# Fitting a nanobody to endonuclease MutS2

This site on the bacterial endonuclease MutS2 poses a mixed chemical problem. Hydrophobic side chains from helices and loops lie among acidic and polar ones, so a binder has to cover a greasy surface without stranding groups that need water or a hydrogen-bond partner.

The target sequence: MDSKNVQTDAVELEPVEIEINGVLDLHQFSPKNTKDVVSVYLDECLALGIDTVRIIHGKGVGIQRQIVHSVLKRHPAVVEFKDADSWAGGWGATVVSLDLSHRLSEEQGV

The starting nanobody: QVQLVESGGGVVQPGRSLRLSCAASGFIIIVSVVGWYRQAPGKQRELVASIDGESGSTNYADSVKGRFTISRDNSKNTMYLQMNSLKPEDTAVYYCAKLKSLYDPYDVDYWGQGTQVTVSS

Co-folded model of the target and the binder:
């Protein structure tokens, strides 16, 4: 059973691979998932000790940027965020600083 | 590092329910294809249920359709399998998995360790 039908324009259901390395590219996701993707990504970064995250959301009409900024304002570990430098995407990307000491482990009951 | 950790397995009588949990780390469930598999003694591991993270589309094996429900809490990066009306034939080790695509259930990126579900009268 070989189902390899790889075509560049035909793989609309192919999963997007996201590495937890401090750079999150949102161009491939619909706005409806942006809130949860960003929130979970930040939590995974905290768990790995990554304290600087760059979120690439694009410049378009700014819908993803607005969603990203709303999530960042509410996330308890976010110290600050700002538009990226112009060579790093400008307002098409947001740079986020995280407080690594904010990780709480009360759910583990240790 | 990618981890998948199952919990919620156990021994139950026929007709009872169990809920399995799969906590993911090192990847994001909402943008991944994830699923539950099971392996009964002497059988091949088979897909039980899958969910596409982006669309939320679900797929079920015919043998569990209407009894099992795959779900997730994307804010907790966790997937669930609600198993109702359990039968002895559901006895197996259950694994959560991250797949590469919905089109090839044999192309699995990562497996959990498995949790035993035993349904016996």
């Amino acid at each position: 059973m070989d189902s390899k039908n790889v075509q560049t324009d035909a793989v609309e259901l192919e999963p997007v691979e996201i590495e937890i390395n401090g750079v999150l590219d949102l161009h491939q996701f619909s706005p409806k998932n942006t809130k949860d993707v960003v929130s979970v990504y930040l939590d995974e970064c905290l768990a790995l000790g990554i304290d600087t995250v760059r979120i690439i959301h694009g410049k378009g009409v700014g819908i993803q940027r607005q969603i990203v900024h709303s999530v960042l304002k509410r996330h308890p570990a976010v110290v600050e965020f700002k538009d990226a430098d112009s060579w790093a995407g400008g307002w098409g990307a947001t740079v986020v600083s995280l407080d690594l000491s904010h990780r709480l482990s009360e759910e583990q009951g240790v | 590092q990618v981890q998948l950790v199952e919990s919620g397995g156990g021994v139950v009588q026929p007709g009872r329910s169990l809920r399995l949990s799969c906590a993911a780390s090192g990847f994001i469930i909402i943008v991944s294809v994830v699923g539950w598999y099971r392996q009964a003694p002497g059988k091949q591991r088979e897909l039980v249920a899958s969910i596409d993270g982006e669309s939320g589309s679900t797929n079920y094996a015919d043998s569990v359709k209407g009894r099992f429900t795959i779900s997730r809490d994307n804010s907790k990066n966790t997937m669930y399998l609600q198993m109702n009306s359990l039968k002895p034939e559901d006895t197996a080790v259950y694994y959560c998995a991250k797949l590469k695509s919905l089109y090839d259930p044999y192309d699995v990126d990562y497996w959990g360790q498995g949790t035993q579900v035993t349904v016996s009268s």

All structures and outcomes here come from computation rather than experiment. Residues are numbered sequentially along each chain, not by an antibody scheme.

At the start, the binder's CDR1 loop lays I28, I30 and V31 across target residues including I18, F29, V37, V40 and Y41. In CDR2, E54 hydrogen-bonds to target N33, and in CDR3, K98 forms a salt bridge with target E17. Each variant is built on and compared with the template, the best design so far.

## V31->L and Y103->K

Together, these mutations are predicted to render the binder more potent at binding the target. L31 keeps valine's contacts with target I18 and F29, reaches V37 and makes a backbone-to-backbone hydrogen bond with V16. The pose shifts, and binder I30 loses target V37. In CDR3, position 103 merely goes from grazing target L13 to grazing E14. Leucine's longer reach is a plausible cause, though neither mutation is tested alone. Both enter the template.

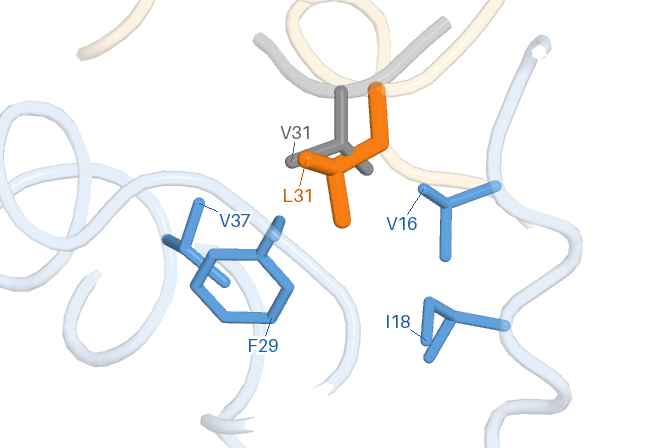
V31->L beside target V16, I18, F29 and V37, with the old side chain gray, the new one orange and target residues blue. Each close-up shows one of several predicted models, with close polar atoms joined by dashes; the discussion ignores those that don't recur across predictions.

## L31->I and E54->L

This variant may well bind less tightly than the template, by prediction. It has no reliable pose, so only the old contacts offer clues. Isoleucine branches closer to the backbone than L31, and leucine cannot reproduce E54's side-chain hydrogen bonds to target N33 and the S30 backbone. Either change could be responsible.

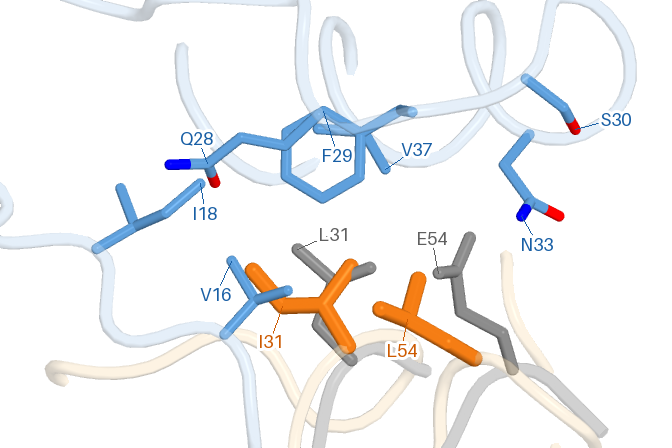
L31->I and E54->L near target V16, I18, F29, S30 and N33.

## L102->F

Against the target, the L102->F form is predicted to perform on a par with the template. Neither side chain holds a lasting contact from this CDR3 position. A salt bridge appears between binder K103 and target E12 without evident benefit, and the template stays unchanged.

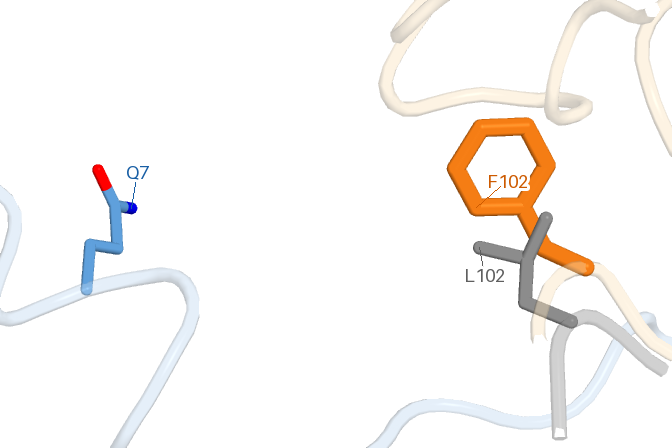
L102->F shown with target Q7.

## L31->W and E54->Q

The computed affinity conferred by this pair trails far behind the template's, and the binder's placement becomes uncertain. Tryptophan may be too bulky for the spot that L31 fills among target I18, F29 and V37, while glutamine removes E54's charge. Their effects cannot be separated, and neither is kept.

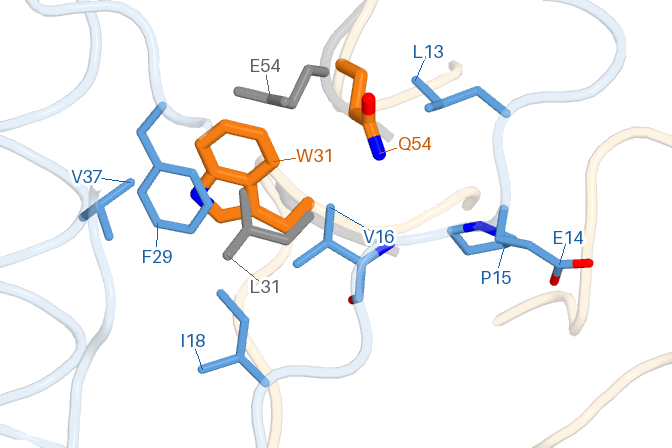
L31->W and E54->Q with target L13 through V16, I18, F29 and V37.

## G26->M and K100->V

Carrying these mutations, the binder is expected to bind far worse than the template. In CDR1, the G26 backbone hydrogen-bonds to target E44, while K100 in CDR3 only brushes target P15. Methionine might disfavor a backbone shape that glycine allows, but there is no dependable structure to check, and valine could also be at fault.

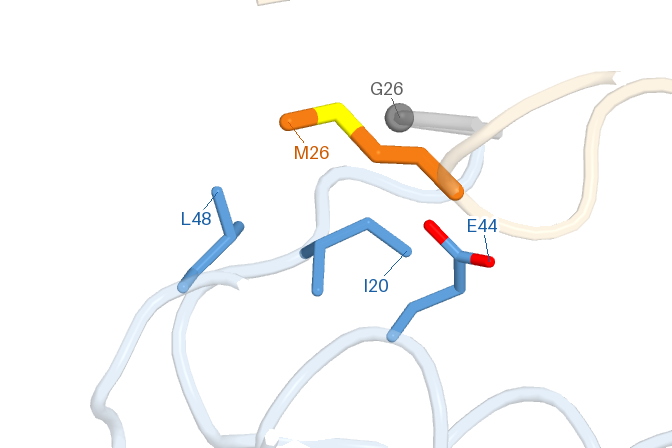
G26->M laid onto the earlier design's pose, near target I20, E44 and L48.

## I28->L and V33->M

These CDR1 mutations render the binder far less potent in the prediction, with no clear binding pose. In the template, I28 rests on V40 and Y41 of a target helix, and V33 meets target P15. Both replacements are hydrophobic, which suggests that shape matters at one or both positions.

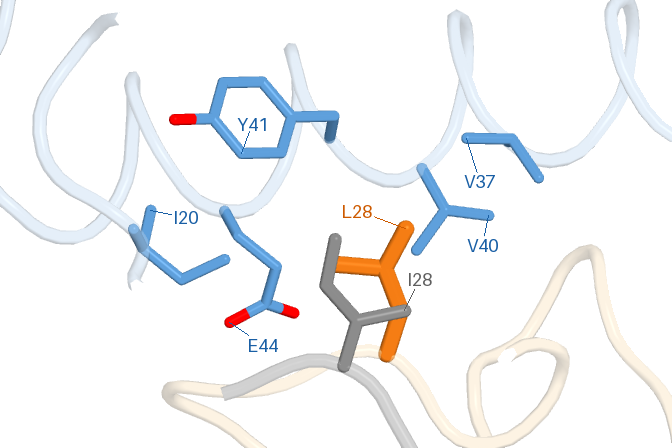
I28->L beside target I20, V37, V40, Y41 and E44.

## S55->G

Taken alone, the S55->G variant may well bind as tightly as the template, the modelling suggests. Neither serine nor glycine steadily engages the target from this CDR2 position, so removing the hydroxyl appears to cost little. The template keeps serine.

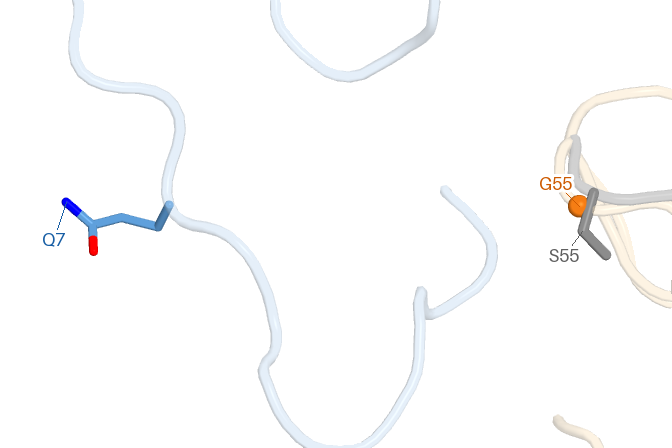
S55->G shown with target Q7.

## E54->G

Against the target, the E54->G form is predicted to perform far worse than the template. Glycine removes the side chain that lies against target F29 and S30 and hydrogen-bonds to S30 and N33. No convincing pose remains, suggesting that the glutamate anchors CDR2, although added loop flexibility could contribute.

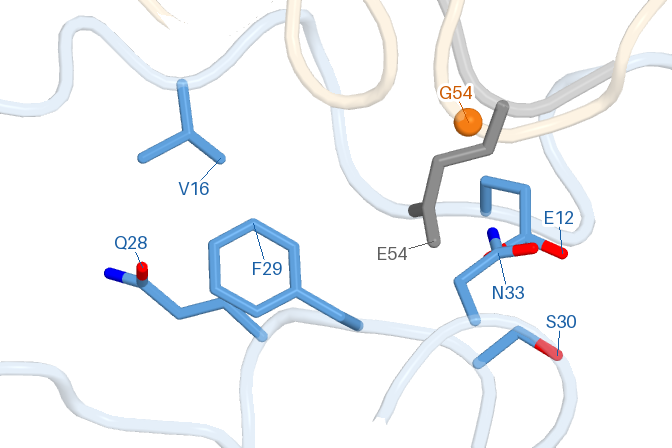
E54->G with target Q28, F29, S30 and N33.

## V33->W

The modelled affinity conferred by V33->W roughly equals that of the template. Valine touches target P15, whereas tryptophan spreads across E12, L13, E14 and P15. The cost of shielding acidic residues from water may offset the extra packing. Valine stays.

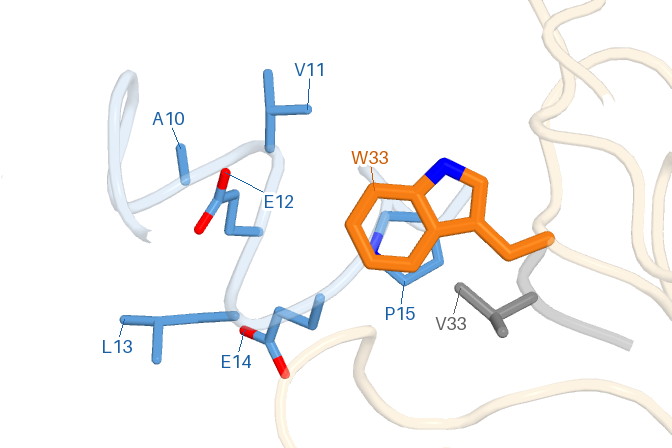
V33->W alongside target A10 through P15.

## S57->T

Carrying S57->T, the binder is expected to bind like the template. This CDR2 position has no persistent target contact before or after, so the added methyl group presumably has nothing to press against. The mutation is not retained.

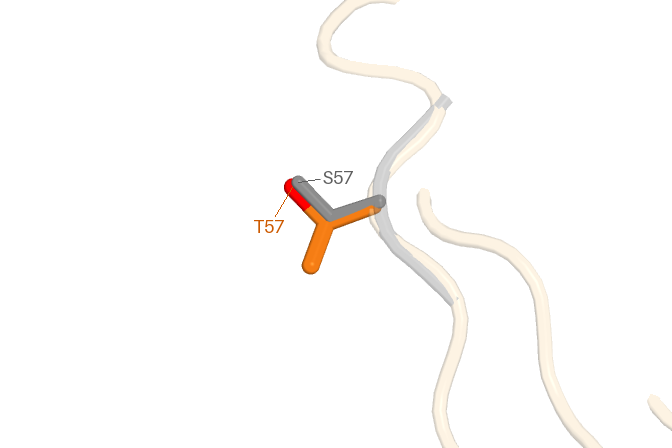
S57->T, with the old binder laid onto the new pose and no target residue close enough to draw.

## E54->N

E54->N is predicted to render the binder less potent, and it leaves the pose uncertain. Asparagine can form hydrogen bonds, but it is shorter than glutamate and neutral. Engaging target S30 and N33 therefore seems to take more than polarity, perhaps reach, charge or both.

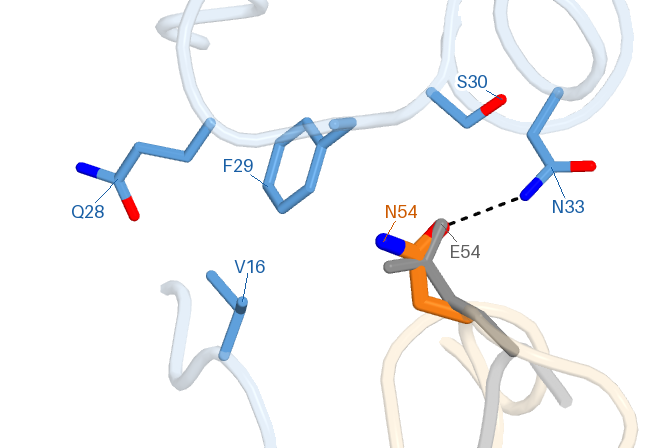
E54->N with target V16, Q28, F29, S30 and N33.

## K100->Y

On its own, K100->Y may well make binding much weaker than the template's, according to the prediction. Lysine only grazes target P15, and the tyrosine variant cannot be placed reliably. The contacts do not explain so large a loss.

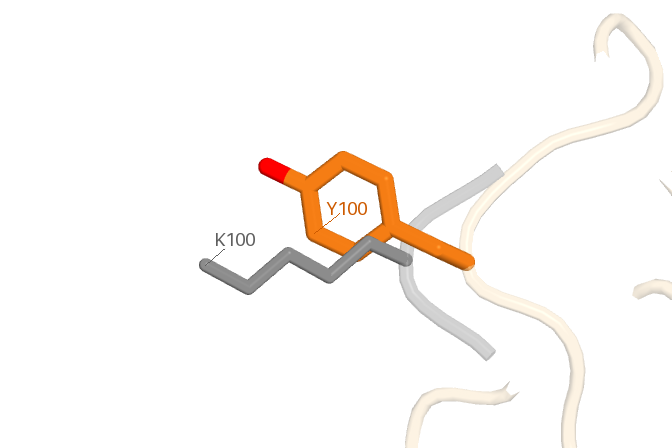
K100->Y, with no target residue near enough to be shown.

## S55->T and D109->Y

This double mutant performs worse than the template in the computed comparison. Binder position 55 still lacks a steady contact. In CDR3, tyrosine removes a negative charge near target E17, which sounds helpful, but it scarcely touches that residue. Meanwhile, binder E54 loses its hydrogen bond to target N33, a possible cause that cannot be assigned to either mutation.

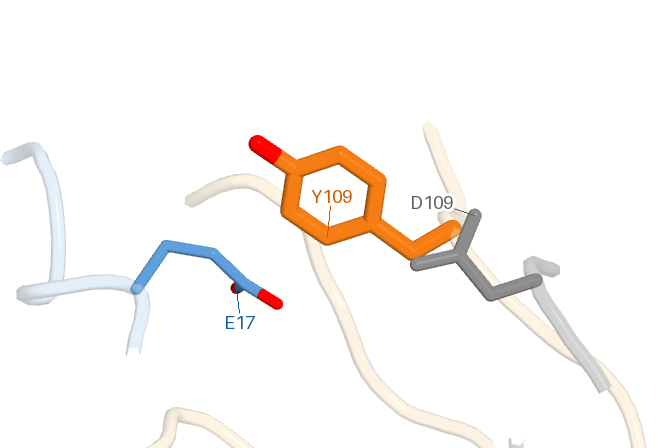
D109->Y next to target E17.

## E54->G and L99->D

The predicted affinity of this pair falls far short of the template's, with no trustworthy pose. L99 in CDR3 has no stable target contact to lose. Because E54->G alone already causes a large drop, we learn only that aspartate does not rescue it.

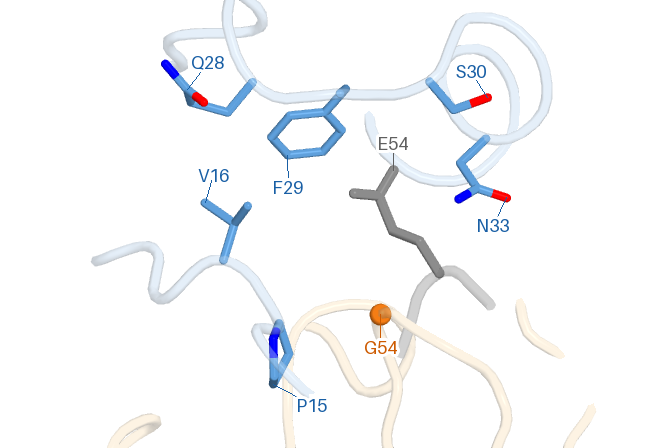
E54->G with target P15, V16, F29, S30 and N33.

## I30->N

Carrying I30->N, the binder is predicted to bind far worse than the template, and its pose is unresolved. Isoleucine in CDR1 sits against target N33. That neighbor is polar, yet an amide is a poor substitute, perhaps because nonpolar packing here helps seat the loop.

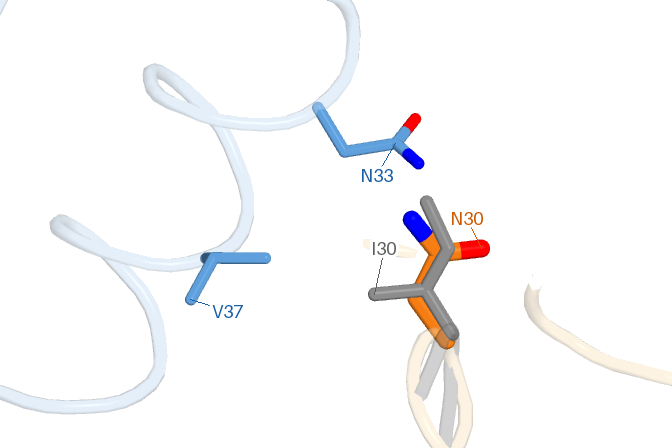
I30->N laid onto the earlier design's pose, beside target N33 and V37.

## I30->V

I30->V renders the binder more potent in the prediction. Valine preserves the contact with target N33, and binder I28 gains one with target V37. Trimming a carbon while staying branched and nonpolar may let CDR1 settle more snugly against the helix. V30 joins L31 and K103 in the template.

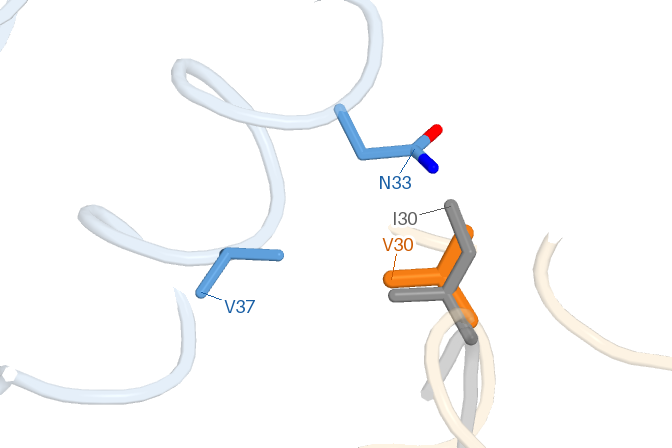
I30->V beside target N33 and V37.

## V33->A and E54->G

The modelling suggests that this variant may well bind far less tightly than the new template. Alanine gives up target P15. Glycine only skims target N33, where glutamate engages F29, S30 and K32. As the pose shifts, binder I28 loses target V37, and binder L31 loses its backbone bond to target V16. This fits the earlier E54->G result, although alanine's share is unknown.

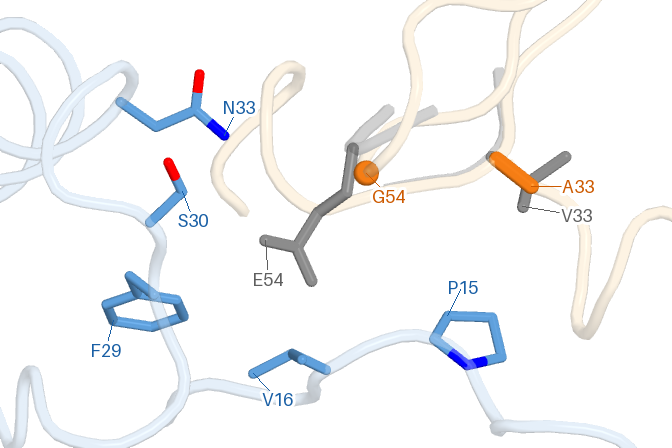
E54->G and V33->A with target P15, V16, F29, S30 and N33.

## D52->S and L102->F

Against the target, this form is predicted to perform better than the template. In CDR2, S52 nestles against target L13, which aspartate hardly touches. F102 also meets L13 and hydrogen-bonds through its backbone to target E14, where leucine has no steady contact.

Removing a negative charge may let this acidic stretch of the target approach the aromatic ring. However, L102->F alone makes little difference on an earlier template and D52->S is never tested alone, so the credit stays with the pair. Both are kept.

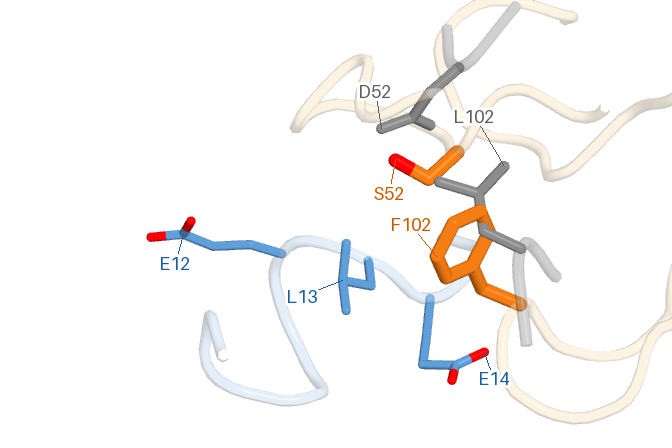
L102->F and D52->S beside target E12, L13 and E14.

## The resulting design

The best design overall carries I30->V, V31->L, D52->S, L102->F and Y103->K. It is predicted to bind far better than the starting nanobody, with moderate confidence in the modelled interface.

Its sequence: QVQLVESGGGVVQPGRSLRLSCAASGFIIVLSVVGWYRQAPGKQRELVASISGESGSTNYADSVKGRFTISRDNSKNTMYLQMNSLKPEDTAVYYCAKLKSFKDPYDVDYWGQGTQVTVSS

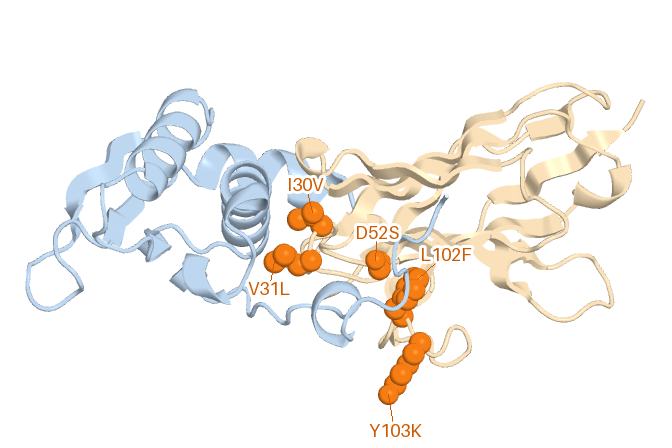
The final complex, with the target pale blue, the binder pale orange and side chains that differ from the start as orange spheres.

## What this target wants

The predictions favor a CDR1 with closely fitted aliphatic side chains. Binder I28 covers target V37, V40 and Y41, a compact V30 meets target N33, and L31 reaches target I18, F29 and V37 while pairing its backbone with V16. Nearby, binder G26 hydrogen-bonds to target E44, and framework N74 and N77 rest on target D36 and V40.

In CDR2, they favor glutamate at position 54, lying against target F29 and hydrogen-bonding to S30, K32 and N33. A small, neutral S52 together with an aromatic F102 suits target L13. In that arrangement, binder S55 and S101 add hydrogen bonds to target E12 and E14, respectively.

The predictions argue against glycine or asparagine at binder position 54, asparagine at 30 and tyrosine at 100. Replacing G26, I28 or L31 also looks risky, though that evidence comes only from paired mutations. Extra bulk at position 33 brings no computed gain, so fit appears to count for more here than simply touching more of the target.